Design review of a minibinder against a Bacillota methylated-DNA--[protein]-cysteine S-methyltransferase

A proline in a surface loop marks the binding site on this target, a DNA repair enzyme from Bacillota called methylated-DNA--[protein]-cysteine S-methyltransferase. Beside the proline lie a strand bearing a valine and a helix bearing a phenylalanine. The binder is a helical protein of 80 residues. All structures and binding changes described here are computed predictions, not laboratory measurements.

Target sequence: MKNFFEFVSPIGTLYIGEEDGFVIDISFEKPIGERRKTDVISKTIAEIEEYFNHKRTDFDIPIKLRGTKFQKEVYEYVRKISYGNRVSYSEVAKGIGSISRARAVGNALNKNPILILIPCHRVIKKSGEVGGFKIGLDNKNFLLNLERENYVKKI

Starting binder sequence: NEEEFKEEYRELKRVAEAAGFSPEEFQQLWRYYKIFRRQGMPESRAKRRFYKLMLNIFRAHGLEDSEAYREVERLVEAAQ

A model of the two together, with the target as the first chain:
């Protein structure tokens, strides 16, 4: 059984989709399923709310990745990028054994199925420029600034 | 501290109440507004974003056809 519920966040309306107690989708688009605020959805909303309020830096939410083998490798690597840190597309490509595939990494992150929990916003250009796009440049900058502000205070 | 953005608070609270928002809904959007401002977003841009989030709440309740929704749309346009 697939379920979803919406949460109005600082970056817009996030739809959180789950199946059998695993989060499978967090996006700006309404997914297929029943509109039900299940236990895992409620927990996900609460933790994302804490994240936006500077009360949480890591998530304890069961997720299930979907996509090609390459996409899953990218998402698993990016999940490990710590709060407040940034890496380049080339670093991700190198980290998954495909150093020449930085553009393909960008394409995979553009299709990120689980926003926030797979922190694609933490992947930027090697130049230091933020770069495109899945969530919009303003939203990406917002998330990066949110994390930088709290990270600096804790140091 | 608690008085940070006090005049903006009063203005946005009045707008939200006129639009029929609950105190809880307003406080949620107010927390987000403070984050925008603390990140250095100019007042006009932060208000525009606040109003856009109000539209999102209306859509979540299926109220896109209401007069209140249209009034908030006009606020979004004015806050460019």
């Amino acid at each position: 059984m697939k379920n979803f519920f919406e949460f109005v966040s600082p970056i817009g309306t996030l739809y959180i989709g789950e199946e059998d107690g695993f989060v499978i989708d967090i996006s700006f688009e309404k997914p297929i399923g029943e509109r039900r605020k299940t236990d895992v959805i409620s927990k996900t909303i609460a933790e994302i709310e804490e994240y936006f309020n500077h009360k949480r830096t890591d998530f304890d939410i069961p997720i299930k990745l979907r996509g090609t083998k390459f996409q899953k490798e990218v998402y698993e690597y990016v999940r490990k990028i710590s709060y407040g840190n940034r890496v380049s597309y080339s670093e991700v490509a190198k980290g998954i054994g495909s150093i020449s595939r930085a553009r393909a990494v960008g394409n995979a992150l553009n299709k990120n199925p689980i926003l926030i929990l797979i922190p694609c916003h933490r992947v930027i250009k090697k130049s230091g420029e933020v770069g495109g796009f899945k969530i919009g440049l303003d939203n990406k900058n917002f998330l990066l600034n949110l994390e930088r502000e709290n990270y600096v205070k804790k140091i | 501290n608690e008085e940070e953005f006090k005049e903006e608070y009063r203005e946005l609270k009045r707008v939200a109440e006129a639009a029929g928002f609950s105190p809880e809904e307003f406080q949620q959007l107010w927390r987000y507004y403070k984050i925008f401002r603390r990140q250095g977003m100019p007042e006009s841009r932060a208000k525009r974003r606040f109003y856009k989030l109000m539209l999102n709440i209306f859509r979540a309740h299926g109220l896109e056809d209401s007069e209140a929704y249209r009034e908030v749309e006009r606020l979004v346009e004015a806050a460019q």

The starting binder meets the target with its second and third helices. From helix 2, Gln28 and Tyr32 hydrogen-bond to the backbone of target Val8, Tyr32 and Phe36 cover target Pro10, and Ile35, Phe36 and Gln39 gather around target Phe142. From helix 3, Arg45 pairs with target Asp138, Arg49 links target Pro10 and Asn139, and Asn56 and Ile57 rest against target Val8. Every mutation is in the binder, and each mutant is compared with the working design, meaning the best one so far.

1. All told, the Phe36Tyr and Leu53Lys mutant is predicted to bind the target far more weakly. Binder Phe36 lies against target Pro10 and Phe142, while Leu53 grazes the target's proline loop. The mutant cannot be placed reliably, so its contacts are unknown. A hydroxyl or a charge may be costly beside this nonpolar patch, but the two effects cannot be separated.

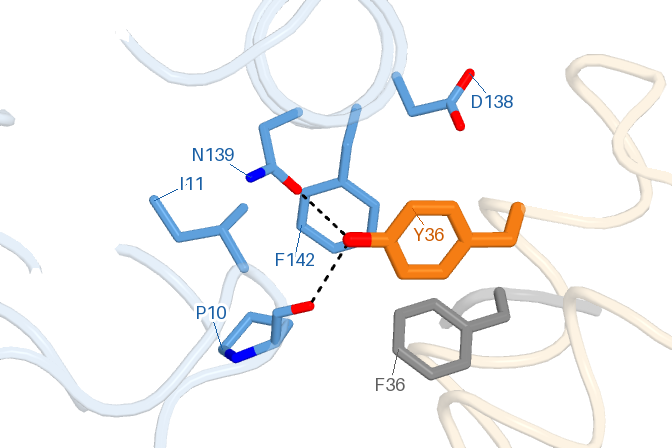
Phe36Tyr, with the old side chain in gray, the new one in orange, and target residues including Pro10, Asn139 and Phe142 in blue. Throughout, dashed lines are the polar contacts of just the one model drawn; a bond that most other predictions lack is treated as absent in the text.

2. The verdict on Glu7Asp is essentially unchanged predicted binding. Neither acid makes lasting contact with the target from this position in helix 1, so shortening the side chain plausibly matters little. The working design keeps glutamate.

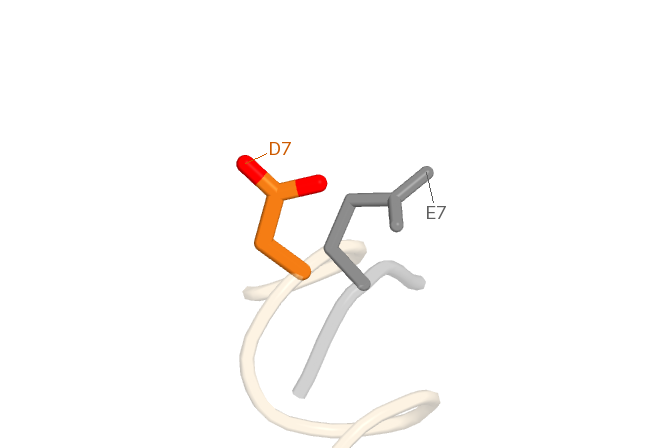
Glu7Asp, with no target residue near enough to draw.

3. Binding-wise, the Gln28Leu, Arg49Ile and Asn56Val mutant is predicted to be severely impaired. No dependable complex emerges. Leucine and isoleucine side chains cannot supply the hydrogen bonds that Gln28 makes to the target's Val8 backbone and Arg49 makes to its Pro10 backbone and Asn139. That is a likely cause, although replacing Asn56 beside target Val8 may contribute.

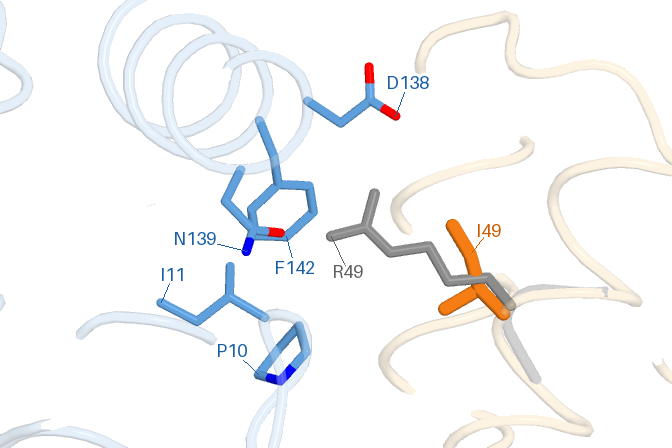
Arg49Ile, with the mutant laid onto the earlier design's pose near target Pro10, Asn139 and Phe142.

4. Met54Ala, Asn56Glu and His61Arg: predicted binding improves over the working design. All lie in helix 3. Glu56 keeps the asparagine's contact with target Val8 and adds a hydrogen bond to target Thr13, while binder Leu53 settles against target Pro10. Positions 54 and 61 have no consistent target contact before or after. Glutamate's longer reach toward the threonine is the most visible explanation, though it is not tested alone. All three mutations are carried forward.

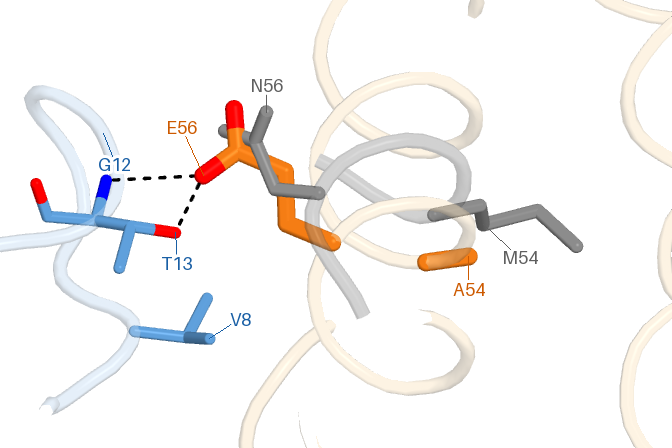
Asn56Glu and Met54Ala, with target Val8, Gly12 and Thr13.

5. All told, the Arg38Leu and Glu56Ile mutant is expected to bind much more weakly. Its position on the target is uncertain. Isoleucine cannot keep the glutamate's hydrogen bond to target Thr13, whereas binder Arg38 only brushes target Glu149. The contacts point toward position 56, but losing a positive charge near that target acid could also matter.

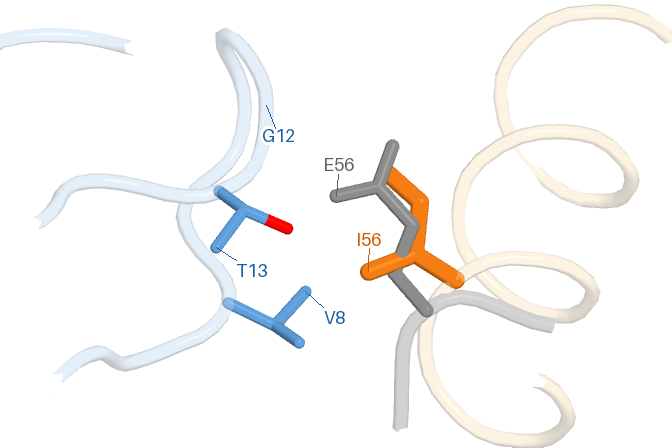
Glu56Ile beside target Val8, Gly12 and Thr13.

6. The verdict on Phe36Asn, Gln39Ser and Arg49Ala is sharply reduced predicted binding. The mutant has no trustworthy bound arrangement. The mutations remove the ring covering target Pro10 and Phe142, the glutamine that bonds to the target's Phe142 backbone and touches its Asn145, and the arginine bridging the target's loop and helix. The smaller replacements probably leave this surface poorly covered.

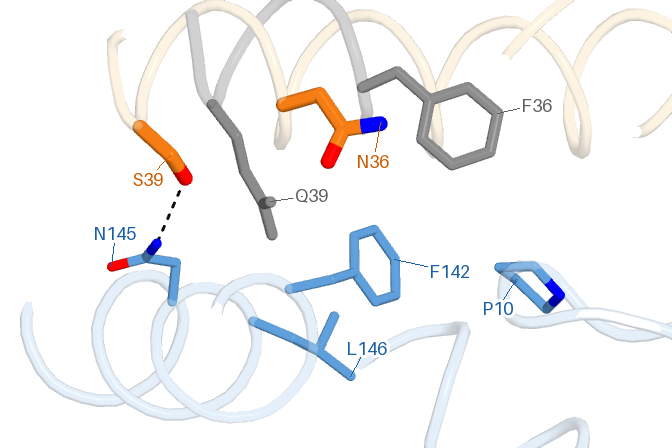
Gln39Ser and Phe36Asn, with target Pro10, Phe142, Asn145 and Leu146.

7. Binding-wise, the Arg31Lys and Arg49Tyr mutant is heavily impaired in the prediction. No convincing placement is found. Binder Arg31 only skims target Asn53, and lysine preserves its charge. Suspicion therefore falls on Tyr49, whose rigid ring is unlikely to reproduce arginine's hydrogen bonds to the target's Pro10 backbone and Asn139.

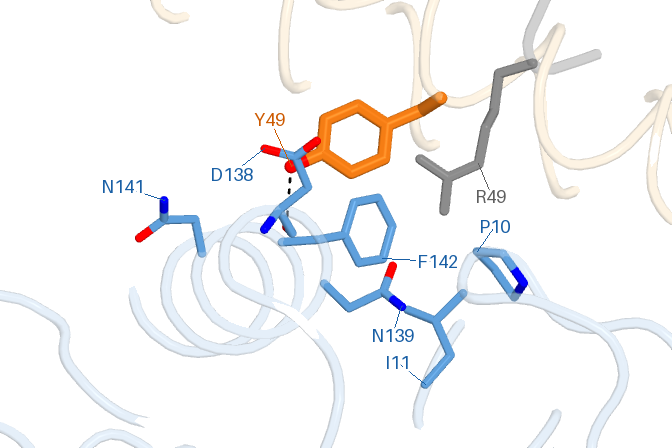
Arg49Tyr among target Pro10, Asp138, Asn139 and Phe142.

8. Tyr32Ile, Phe36Ser and Arg49Ala: predicted binding deteriorates steeply versus the working design. The original side chains all meet target Pro10, and Tyr32 also bonds to the target's Val8 backbone. The new complex is too uncertain to read, but stripping away the proline's aromatic and polar partners together could well account for the loss.

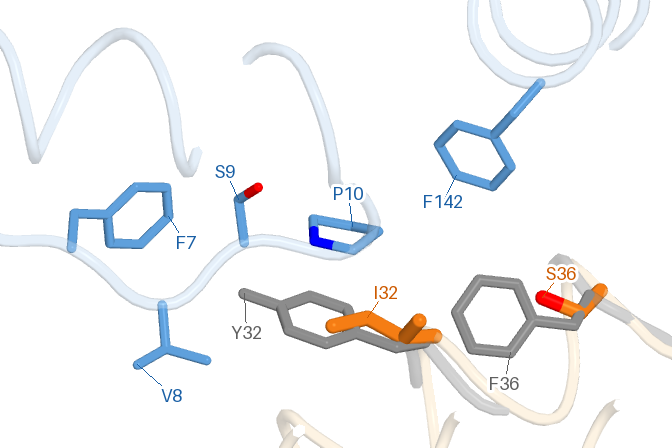
Tyr32Ile and Phe36Ser, with the mutant laid onto the earlier design's pose near target Val8, Pro10 and Phe142.

9. All told, the Tyr32Gln and Arg45His mutant is computed to bind far more weakly. It finds no well-defined seat on the target. Binder Arg45, despite its salt bridge in the starting design, has no persistent partner in this working design. The likelier cause is the loss of the Tyr32 ring along target Ser9 and Pro10, since glutamine can hydrogen-bond but offers much less flat surface.

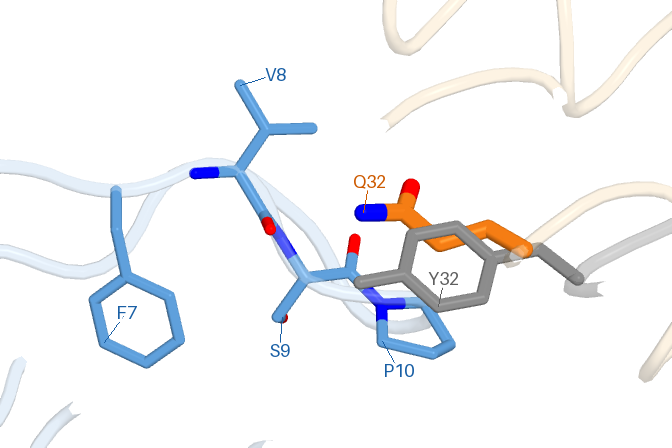
Tyr32Gln beside target Phe7, Val8, Ser9 and Pro10.

10. The verdict on Ala60Leu is improved predicted binding. The alanine in helix 3 scarcely reaches target Glu6 and Arg35, whereas leucine lies against Glu6 and Thr13 on the target's strands. The larger side chain probably fills spare room over the carbon atoms of these polar residues. This mutation stands alone, so it earns the credit, and it joins the working design.

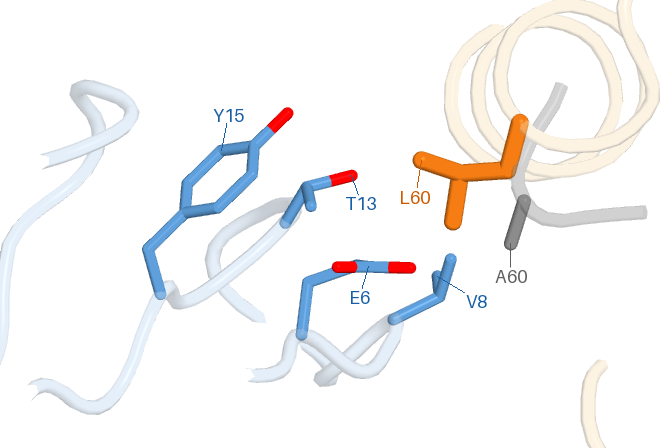
Ala60Leu, with target Glu6, Val8, Thr13 and Tyr15.

11. Binding-wise, the Arg45Gln, Leu53Phe and Ile57Phe mutant is predicted to be greatly impaired. Gln45 loses the salt bridge to target Asp138, which the working design shows again. Phe53 touches target Pro10 but gives up target Val8, which Phe57 still meets. Binder Ile35 gains contact with target Leu146, yet Arg49 loses its hydrogen bonds to the target. The bulky rings may disturb the fit of helix 3, compounding the lost charge pair.

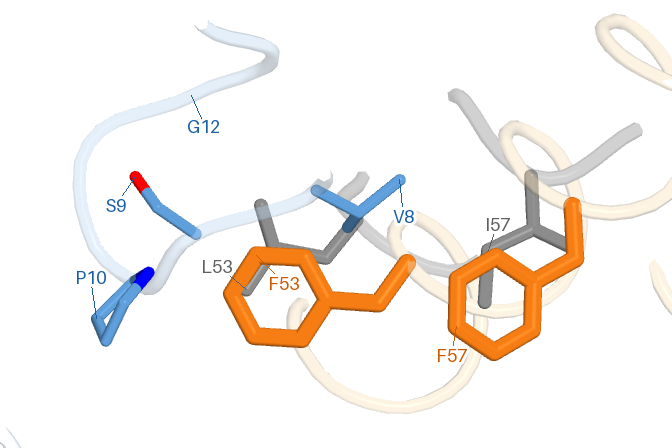
Leu53Phe and Ile57Phe, with target Val8, Ser9, Pro10 and Gly12.

12. Gln39His and Leu53His: modelled binding falls far below that of the working design. His39 trades the target's Phe142 and Asn145, including the backbone bond, for contact with its Leu146 and a hydrogen bond to its Glu149. His53 stays against target Val8 and Pro10 and adds bonds to the backbone of target Ser9 and Pro10. These contacts do not readily explain so large a loss, though releasing Phe142 or burying a polar ring may outweigh the new bonds.

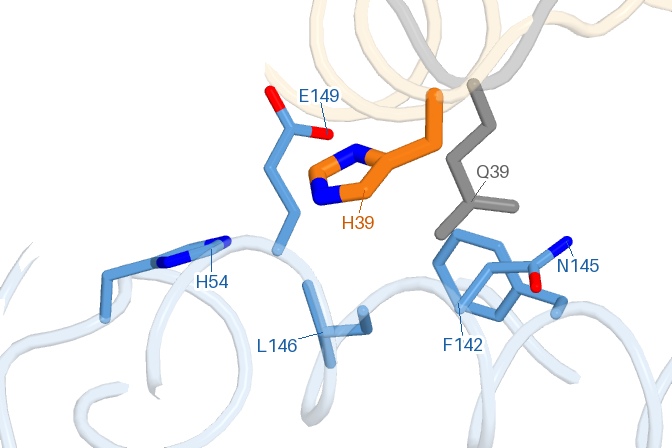
Gln39His among target Phe142, Asn145, Leu146 and Glu149.

13. All told, the Tyr32Ser, Arg38Leu and Leu60Ile mutant is predicted to bind much more weakly. The binder shifts on the target. Ser32 bonds to the backbone of target Pro10 instead of Val8, Leu38 meets target Tyr151, and Ile60 keeps target Glu6 but not Thr13. Binder Glu56 gains a bond to the target's Thr13 backbone, while Phe36 and Arg49 let go of target Pro10. The tyrosine may be needed to hold the binder in register, though its role is not isolated.

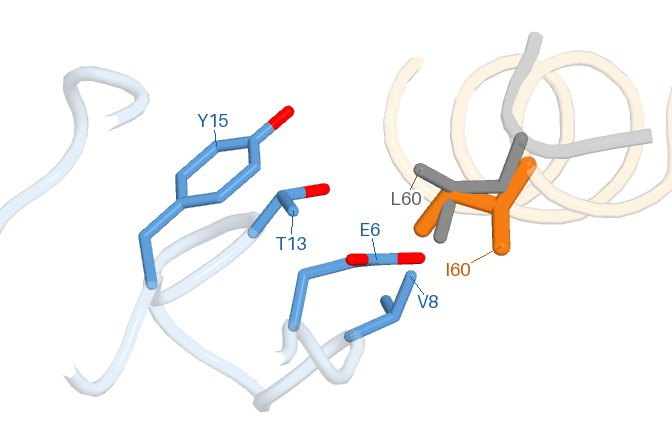
Leu60Ile, with target Glu6, Val8, Thr13 and Tyr15.

14. The verdict on Lys6Pro and Ile35Leu is stronger predicted binding. Binder position 6, in helix 1, has no regular target partner as either residue, and Leu35 leans on target Phe142 as isoleucine did. The contacts do not explain the gain. Leucine may suit the helix or the neighbouring ring better, but an effect of the proline cannot be excluded. Both mutations are carried forward.

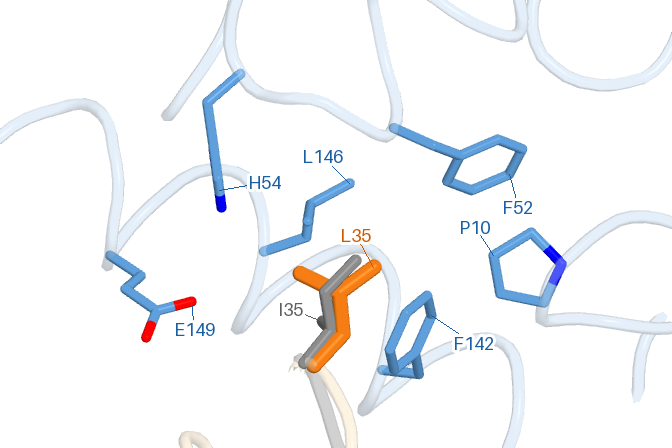
Ile35Leu, with target Pro10, Phe52, Phe142 and Leu146.

15. Binding-wise, the Leu35Gln, Leu53Met and Leu60Asn mutant is expected to be badly impaired. Gln35 still meets target Phe142, but Met53 retains only target Val8 and Asn60 only target Glu6. Binder Gln28 and Tyr32 lose their bonds to the target's Val8 backbone, Arg49 loses target Asn139, and Arg38 approaches the like-charged target Lys153. The leucines' nonpolar fit may help align hydrogen bonds elsewhere.

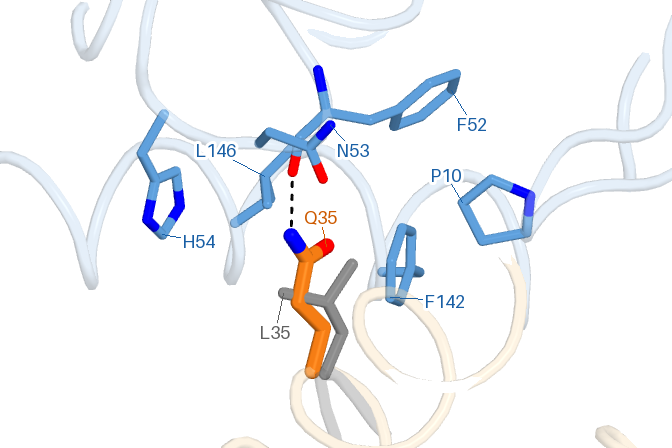
Leu35Gln, with target Pro10, Phe52, Phe142 and Leu146.

16. Arg31Glu, Arg38Tyr and Leu53Glu: computed binding deteriorates sharply versus the working design. Binder positions 31 and 38 lose their faint contacts. Glu53 leaves target Pro10, lies against target Val8 and Gly12, and bonds to target Thr13, from which binder Glu56 and Leu60 disengage. Gln28 now touches target Val8 without bonding to it. New contacts from Leu35 to target Pro10 and from Met41 to target Asp138 do not compensate. A charge at position 53 probably suits the nonpolar patch poorly.

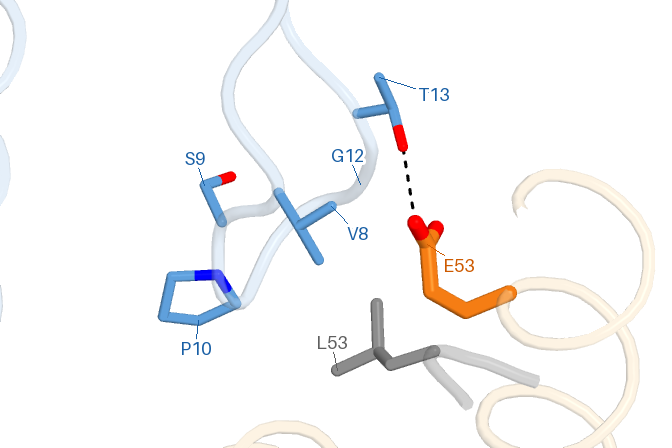
Leu53Glu beside target Val8, Pro10, Gly12 and Thr13.

17. All told, the Leu53Phe and Glu56Lys mutant is modelled as binding far more weakly. No reliable interface is available to inspect. Phenylalanine may crowd the space leucine occupies against target Val8 and Pro10. Lysine, meanwhile, reverses the charge at position 56 and cannot accept a hydrogen bond from target Thr13.

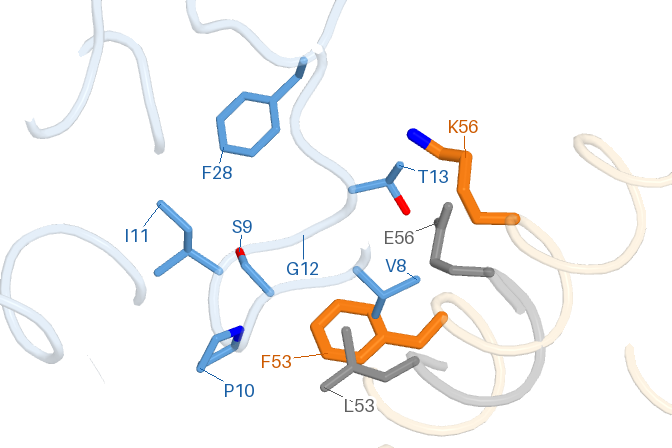
Leu53Phe and Glu56Lys, with target Val8, Pro10, Gly12 and Thr13.

18. The verdict on Leu53Ile is reduced predicted binding. Leucine sits against target Val8 and Pro10, whereas isoleucine only grazes that stretch. The hydrogen bonds from Gln28 to the target's Val8 backbone and from Arg49 to target Asn139 also disappear. Because these side chains share their size and nonpolar character, this single mutation suggests that shape matters here, with branching next to the backbone giving a poorer fit.

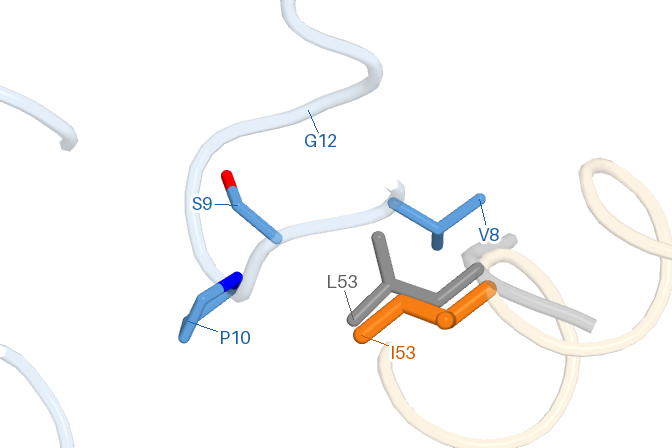
Leu53Ile beside target Val8, Ser9, Pro10 and Gly12.

19. Binding-wise, the Leu60Ile mutant is predicted to be about unchanged. Isoleucine keeps the contact with target Glu6 and drops the one with target Thr13, which therefore seems dispensable at this position. It also suggests that the loss in mutant 13 comes mainly from the other mutations there. The working design keeps Leu60.

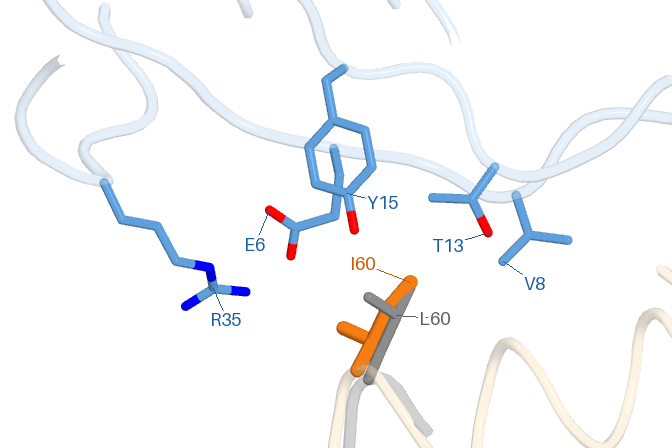
Leu60Ile, with target Glu6, Val8, Thr13, Tyr15 and Arg35.

The best design overall is mutant 14, which is predicted to bind far better than the start and has a confidently modelled interface. It carries Lys6Pro, Ile35Leu, Met54Ala, Asn56Glu, Ala60Leu and His61Arg.

Final binder sequence: NEEEFPEEYRELKRVAEAAGFSPEEFQQLWRYYKLFRRQGMPESRAKRRFYKLALEIFRLRGLEDSEAYREVERLVEAAQ

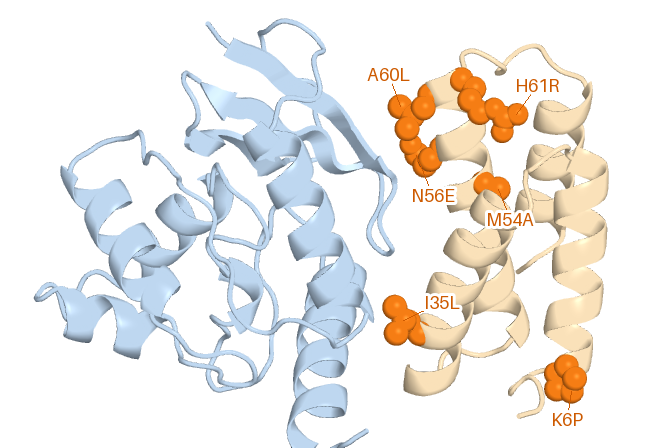
The whole final complex, with the target in pale blue, the binder in pale orange, and side chains that differ from the start as orange spheres.

The predictions favor a close nonpolar cover over target Val8, Pro10 and Phe142. The binder supplies it with aromatic Tyr32 and Phe36 and aliphatic Leu35, Leu53 and Ile57. The most direct evidence is at position 53, where even isoleucine falls short of leucine, and at position 60, where leucine beside target Glu6 beats alanine and isoleucine serves about as well.

Around that cover, the predictions favor polar side chains long enough to reach their partners. Binder Gln28 and Tyr32 bond to the target's Val8 backbone, Gln39 to its Phe142 backbone, Arg49 to its Pro10 backbone and Asn139, and Glu56 to its Thr13. Binder Arg45 pairs less consistently with target Asp138.

The changes to avoid are shrinking the aromatics, replacing Arg49, removing the hydrogen-bond acceptor at position 56, and putting a charge or a ring at position 53. These warnings come from combined mutations, so each is provisional. Extra hydrogen bonds alone do not ensure better predicted binding, and the gains seen here all preserve the binder's fit around the target's proline loop.